Changing a minibinder against FtsE, one mutant at a time

FtsE is the ATP-binding subunit of FtsEX, a complex involved in bacterial cell division. Here it is the target of an 84-residue minibinder.

Target sequence: MIEFIHVCKTYKPEWPILQDINLRIDTGEFVVITGKSGSGKSTLLHLVYMEEFPTSGQVVVDGVNSHTVKRRRIPLLRRRLGMVFQEFHLLSDRTVYENVELPLLLAGCPRGEIKKRILKVLSYTGMAHRMHERPPSLSSGEKQRVCIARAIVNDPIALLADEPTGNLDPDHSDEILQLLRNIHRSGKAVVIATHHPELLKRLSGRRICVEQGRILEDRKAAE

Starting binder: MEDEEIEEFFHALVSLGLNREFFRKKYKDDFSAEDIIELIIEYFMDDDGDDDELDEDEEKELQNMIEVVIDFLDRIERRNRRRR

Predicted starting complex, target first:
Amino acid sequence: MIEFIHVCKTYKPEWPILQDINLRIDTGEFVVITGKSGSGKSTLLHLVYMEEFPTSGQVVVDGVNSHTVKRRRIPLLRRRLGMVFQEFHLLSDRTVYENVELPLLLAGCPRGEIKKRILKVLSYTGMAHRMHERPPSLSSGEKQRVCIARAIVNDPIALLADEPTGNLDPDHSDEILQLLRNIHRSGKAVVIATHHPELLKRLSGRRICVEQGRILEDRKAAE
Amino acid sequence: MEDEEIEEFFHALVSLGLNREFFRKKYKDDFSAEDIIELIIEYFMDDDGDDDELDEDEEKELQNMIEVVIDFLDRIERRNRRRR
């Protein structure tokens, strides 16, 4: 599914962001990438959806190799990935429904299927009753549910989440984490980057600890 | 107001489907709706060191993105007419 092969990433020679990353994430895995702020967690996710490219080495995502991929092929890869960004990136002048609709439009979803898919995913994420609201009227927890709905509406093979509970109190964090586990149980790979150690008690998946751009530990799921 | 809305839409579109690095080199903070369509076409057609024609999947992806942008622009135009 996802493989990092001797991946290095640097913007400044004396301060590398990633140093010789070797990592494989298989289909259907639930993976938590941990580490302090600035350790390289977000950069790993950026490499997976090819927002950024390795300085050396390569990343292979669903058979697409970072070394050979053409720029115009990146959108096709991203249609198979669900992405929950650190920032919400919701369109403030559009409703919840319209925000979740955007990935379907980009994927060329048949017009007769759009409403059914949106309503299904909004019901799944608990936001169907707010589908006509706009992001400024939503709480951070509600915004995150919309982001997750948008990320899964195309039925992707993997969900990539960057600090998905970073703006949430503990109770809402637990609800979001449970939603992510349910998405994993449906057969999707789920990769979560977070620096909140208190959440690790709730996450029984594979743990990958990153520090100063290196993988220090890669622990298989305990449960 | 309209310019901010167009810019927010474009950044969302890029974040969801396009590599942002290409646009950082070519994009300034102030751009028109025609600029969006032209940049998307360039993104697909002007791939560095490769003159190969788009295949069916790439053409479909380009068409879908253009249709989304046109629909967005039509929404803005209809809203402006109703303000009268």

The site on FtsE includes a positively charged stretch from K70 to R73, with R78 and R79 further along. Hydrophobic surface comes from P75, L76, L102, L105 and L106, and from loop residues F85 and L91, near H89. The charged D93, R94 and E98 form another part of the site.

Every structure and effect on binding below is computed, reflecting how a model judges the interface, and none is measured. Each mutant is made from, and compared with, the best design so far, called the parent sequence. Changes always refer to binder residues.

First, does L16Y/F44W/D48E make the binder bind FtsE better? Prediction: no, it binds far worse. The model cannot place this mutant on the target with confidence. In the parent sequence, L16 of helix 1 rests against target L102, L106 and R150, F44 of helix 3 lies on target R72 and P75, and loop residue D48 has no lasting contact. Larger rings at two packed positions may crowd the interface, but the three changes cannot be separated.

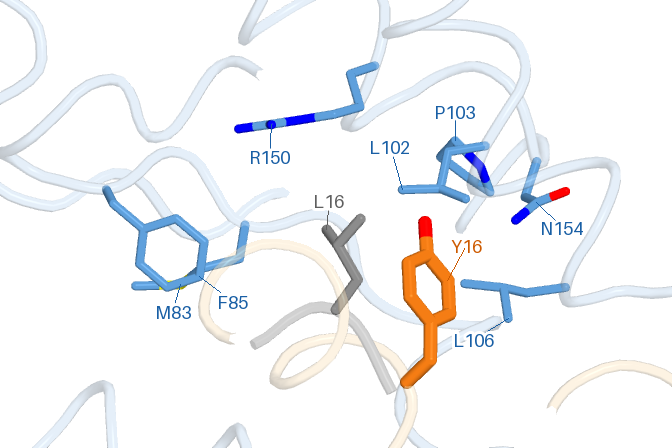
L16Y near target F85, L102, L106 and R150, with the old side chain in gray, the new one in orange and target residues in blue. Throughout, dashed lines are the polar contacts of just the one model drawn; the description keeps to bonds found in a majority of the models.

Can E61M improve affinity for the target? Prediction: yes, affinity improves. In helix 4, E61 lies against target P75, L76 and R79 and forms a salt bridge with that arginine. Methionine gives up the salt bridge but still touches the same residues. A flexible, nonpolar side chain probably suits this largely greasy spot better than a charge does. Nearby, binder V14 gains a backbone hydrogen bond to target R78, while binder L16 loses one to target R79. E61M joins the parent sequence.

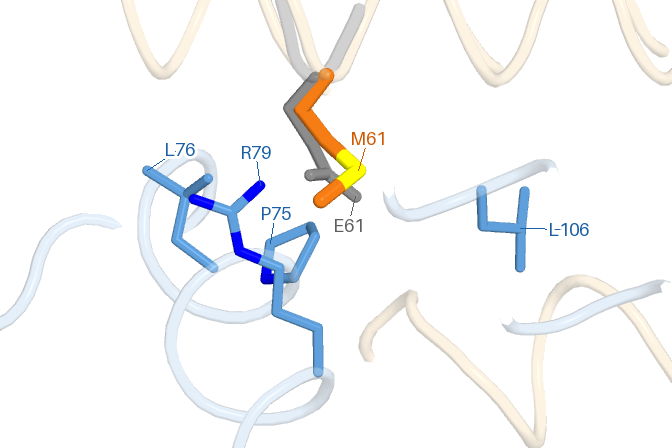
E61M with target P75, L76, R79 and L106.

Is there any binding benefit from H11D/A12L/S15V? Prediction: yes, there is a benefit. All three sit in helix 1. H11 has no stable partner, whereas D11 touches and hydrogen bonds to target H89. Leucine at 12 meets target L91, as alanine does, with more nonpolar surface to offer. V15 trades the serine's backbone hydrogen bond to target Y49 for one to R79, and nestles against target L102.

Binder V14 also gains target F85 and H89, while binder E8 loses contacts with target L91 and S92. The helix seems to settle differently on the hydrophobic surface, though no single change can take the credit. All three are carried forward.

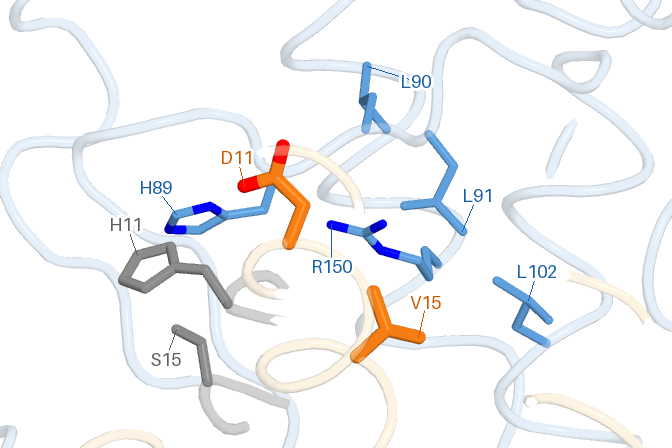
S15V and H11D with target H89, L90, L91, L102 and R150, the old binder laid onto the new pose.

Does L12Y make the binder stickier? Prediction: no, it is less sticky. Tyrosine keeps the leucine's contact with target L91 and reaches L102 too. However, binder D11 no longer packs against target H89, and binder R75 loses its hydrogen bond to the backbone of target D93. The bulkier ring may nudge the binder out of its fit, so touching more of the target need not help. L12 stays.

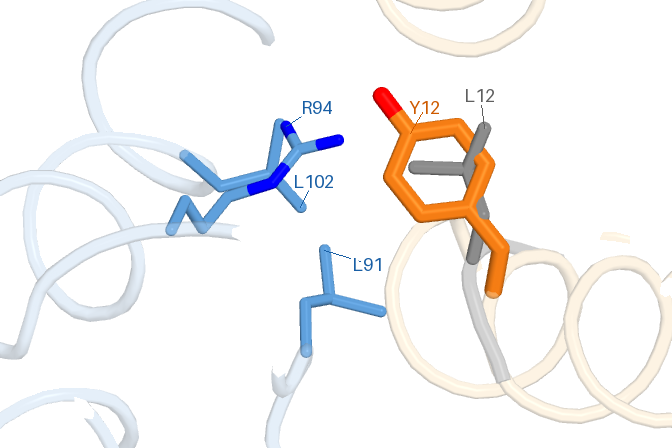
L12Y with target L91, R94 and L102.

Is binding enhanced by E8G/F22E/D55T? Prediction: no, it is diminished. Position 8 only grazes target L91 either way, although glycine tends to destabilize helices. In helix 2, F22 lies against target R71, and glutamate replaces that packing with a salt bridge. In a loop, T55 loses the aspartate's salt bridge to target R73. Binder M61, M65 and V68 also shed packing contacts. The new charge pair apparently does not cover these combined costs, and the mutant is dropped.

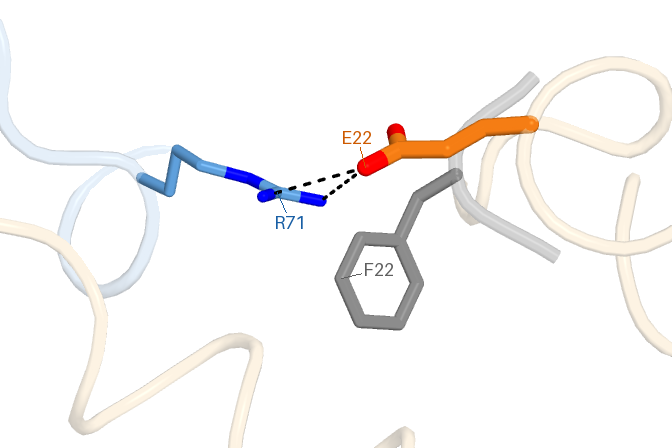
F22E with target R71.

Is F22W/I41R/E56G worse at binding than the parent sequence? Prediction: no, they are comparable. Tryptophan lies against target R71 just as phenylalanine does, which fits the tendency of aromatic rings to pack with arginine. Position 41 in helix 3 and position 56 in helix 4 make no lasting target contact before or after. The parent sequence stands.

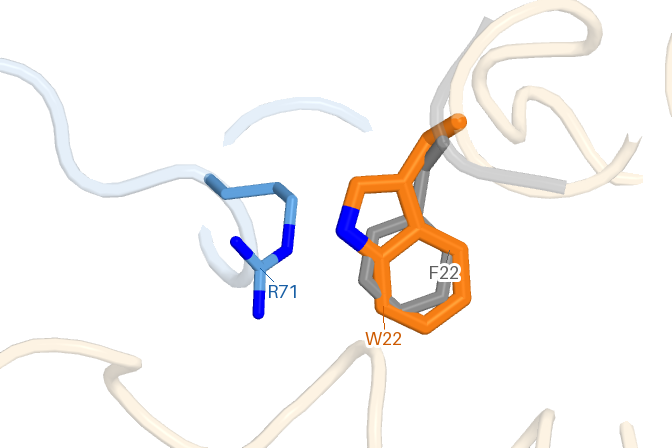
F22W with target R71.

Does M65V make the binder bind better? Prediction: no, binding stays about the same. M65 in helix 4 spans target P75 and L106, while the shorter valine only brushes L106. Binder L18 picks up P75 and binder V68 picks up target L105, which may make up the difference. M65 is retained.

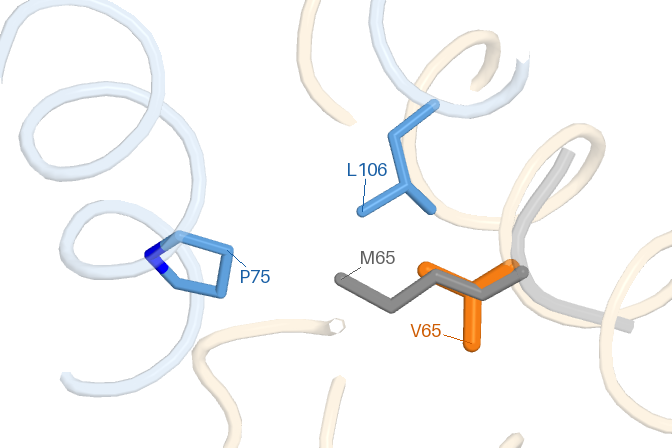
M65V with target P75 and L106.

Would E42A improve affinity? Prediction: no, affinity is steady. This helix 3 residue hydrogen bonds to target R71 through its backbone, and alanine does the same. The acidic side chain therefore seems to add little, even beside such a positive patch. The parent sequence keeps E42.

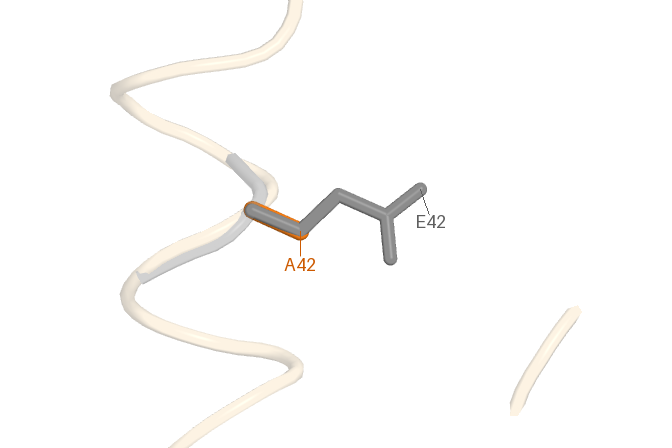
E42A, with no target residue close enough to be drawn.

Does any benefit come from E8D/N19D/V68I? Prediction: no benefit, and no harm. D8 gains a hydrogen bond to target S92 but sits near the like charge of target D93. In the loop after helix 1, D19 loses the asparagine's hydrogen bond to the backbone of target E51 and only skims R78. In helix 4, I68 contacts target L105 and L106, where valine contacts L102. Gains and losses may cancel, and none of these changes is kept.

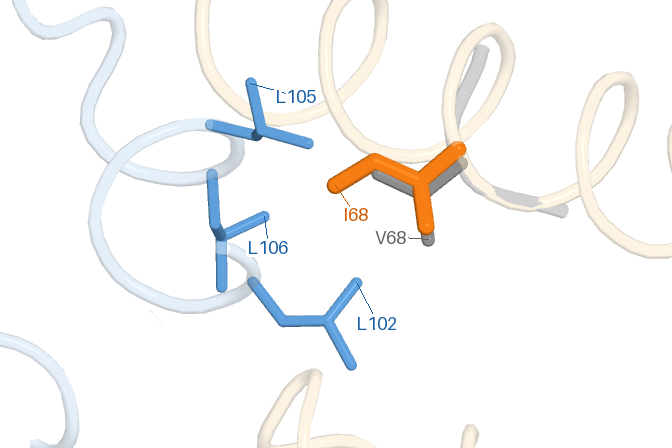
V68I with target L102, L105 and L106.

Is the binder stickier with D55E? Prediction: no, it is about equally sticky. The longer glutamate loses the salt bridge to target R73 and hardly reaches it, but binder D57 forms a bridge in its place. Neighboring acids appear able to cover for one another here. D55 remains.

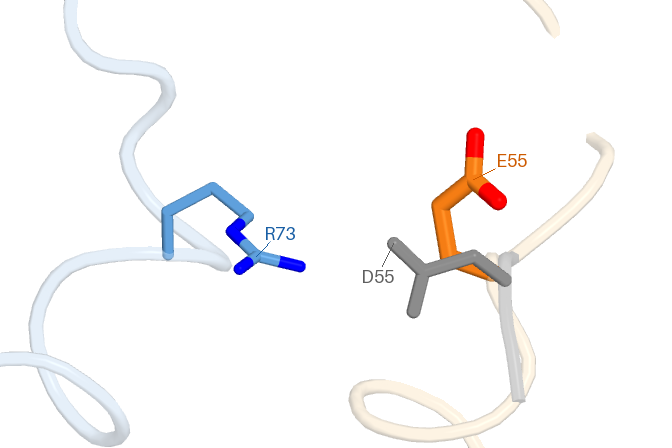
D55E with target R73.

Does R20P/D47A/M65V enhance binding? Prediction: no, it is essentially unaltered. R20 in helix 2 only grazes target E51 and H89, and proline makes no steady contact. Loop residue D47 touches target K70 and R71 and hydrogen bonds to the backbone of R71 and R72, while alanine keeps only the packing on R71. V65 again lets go of target P75 but retains L106. The contacts do not explain why these losses cost so little. The parent sequence is unchanged.

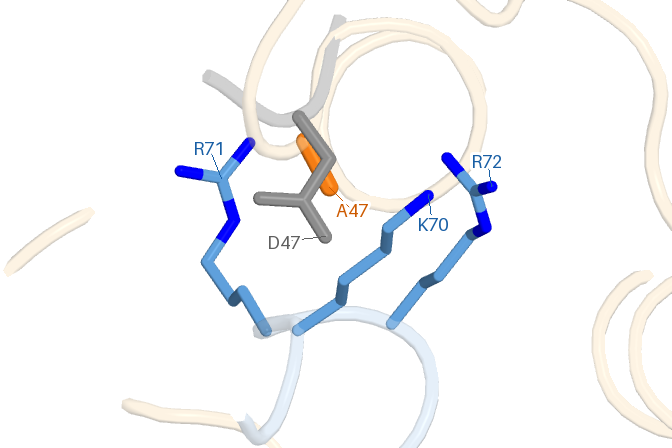
D47A with target K70, R71 and R72.

Does L16A bind worse than the parent sequence? Prediction: no, the two are comparable. Alanine still touches target L106, as leucine does. Around it, binder L12 shifts from target L91 to L102, and binder V68 gains L106. Position 16 thus tolerates a smaller side chain, perhaps because its neighbors adjust. L16 stays in place.

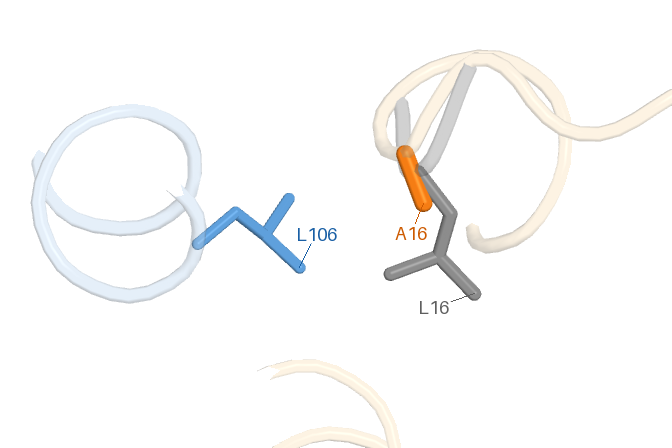
L16A with target L106.

Does F22L/E58D/R75F make for better binding? Prediction: no, it binds far worse. L22 still lies against target R71. In helix 4, D58 keeps the salt bridges to target R72 and R73 but loses the glutamate's packing against them. Further along that helix, binder R75 forms a salt bridge with target E98, hydrogen bonds to the backbone of D93 and packs against R94, whereas phenylalanine merely rests on D93. Binder E42 and Y43 also lose their backbone hydrogen bonds to target R71. Both charged regions seem to loosen, but the blame cannot be pinned on one change. The mutant is set aside.

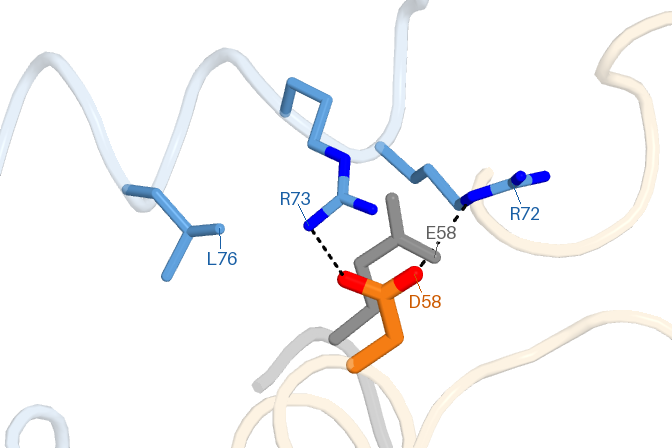
E58D with target R72, R73 and L76.

Might D11T improve affinity? Prediction: no, affinity holds steady. Threonine gives up the hydrogen bond to target H89 but still touches that residue and adds contact with L91. The hydrogen bond appears replaceable by a little extra packing. D11 is kept.

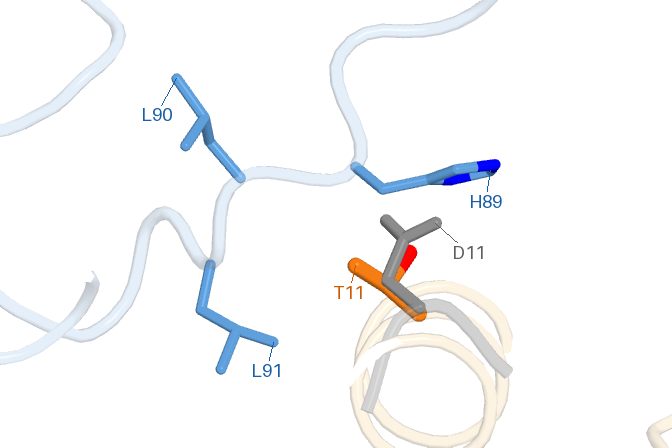
D11T with target H89, L90 and L91.

Is there a benefit from D11N/G17S/D71E? Prediction: none, the combination is a liability. N11 preserves the contacts with target H89 and adds a hydrogen bond to the backbone of L90. In the loop, S17 keeps the glycine's backbone hydrogen bond to target R78 and now packs against P75 and R78. In helix 4, E71 loses the aspartate's salt bridge to target R94. That loss could matter, as could replacing a flexible glycine just after a helix, but neither is tested alone. The parent sequence stands.

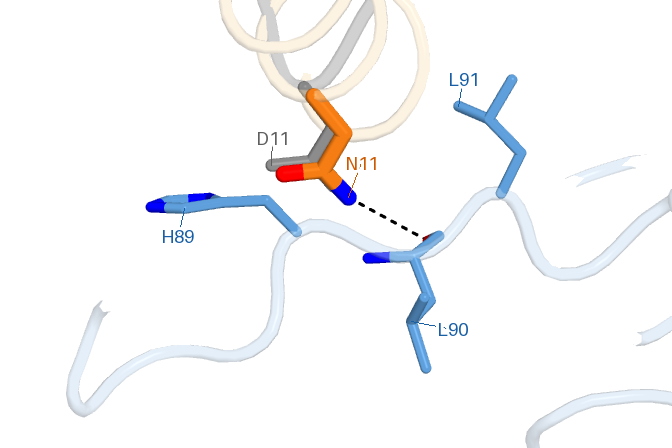
D11N with target H89, L90 and L91.

Does D11F/V14T/L18D make the binder stickier? Prediction: no, it is far less sticky. F11 packs against target F85 and H89 but cannot make the aspartate's hydrogen bond. T14 leaves those same residues, which valine covers, and forms a backbone hydrogen bond to target R78. Loop residue 18 is only lightly in contact either way, though aspartate puts a negative charge near target E51. Binder V15 also loses target L102, and binder G17 loses its bond to R78. Together, the changes probably unseat the end of helix 1, and they are not kept.

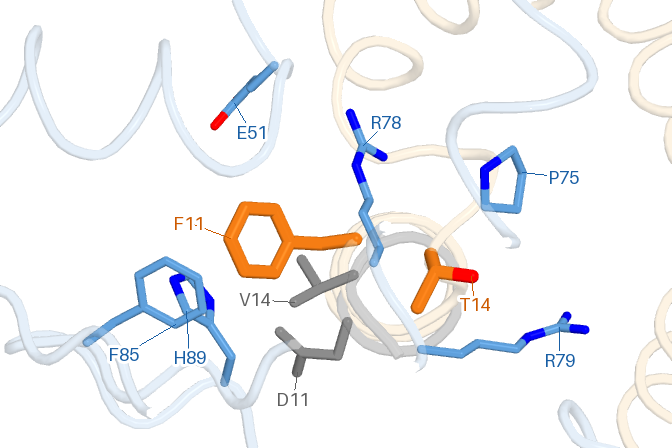
V14T and D11F with target E51, P75, R78, R79, F85 and H89, the old binder laid onto the new pose.

The best design overall carries H11D/A12L/S15V/E61M. It is predicted to bind far better than the starting binder, with a confidently modelled interface.

Final binder: MEDEEIEEFFDLLVVLGLNREFFRKKYKDDFSAEDIIELIIEYFMDDDGDDDELDEDEEKMLQNMIEVVIDFLDRIERRNRRRR

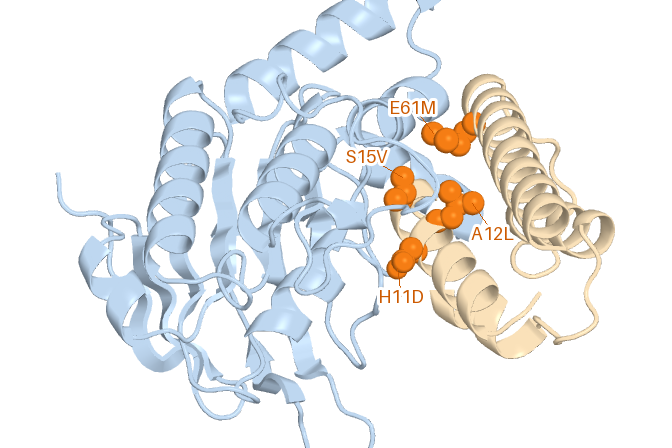
The whole final complex, with the target in pale blue, the binder in pale orange and side chains that differ from the start as orange spheres.

For this site on FtsE, the predictions favor a nonpolar center with complementary charges around it. Binder L12, V14 and V15 cover target L91, F85 and L102, with a small polar residue at 11, aspartate or threonine, beside target H89. Methionine at binder position 61 suits target P75, L76 and L106, and is the one improvement traced to a single change. Binder positions 16 and 65 complete the patch and accept smaller nonpolar side chains.

Around that center, the favored design keeps binder F22 and Y43 against target R71, acids at binder 55 and 58 facing the R72 and R73 stretch, and binder D71 and R75 paired with target R94 and E98. The predictions argue against tyrosine at binder position 12 and a return to glutamate at 61. More tentatively, since the evidence comes from combined changes, they discourage larger rings at 16 and 44, polar replacements at 14 and 18, shortening E58, and giving up the salt bridges made by binder D71 and R75.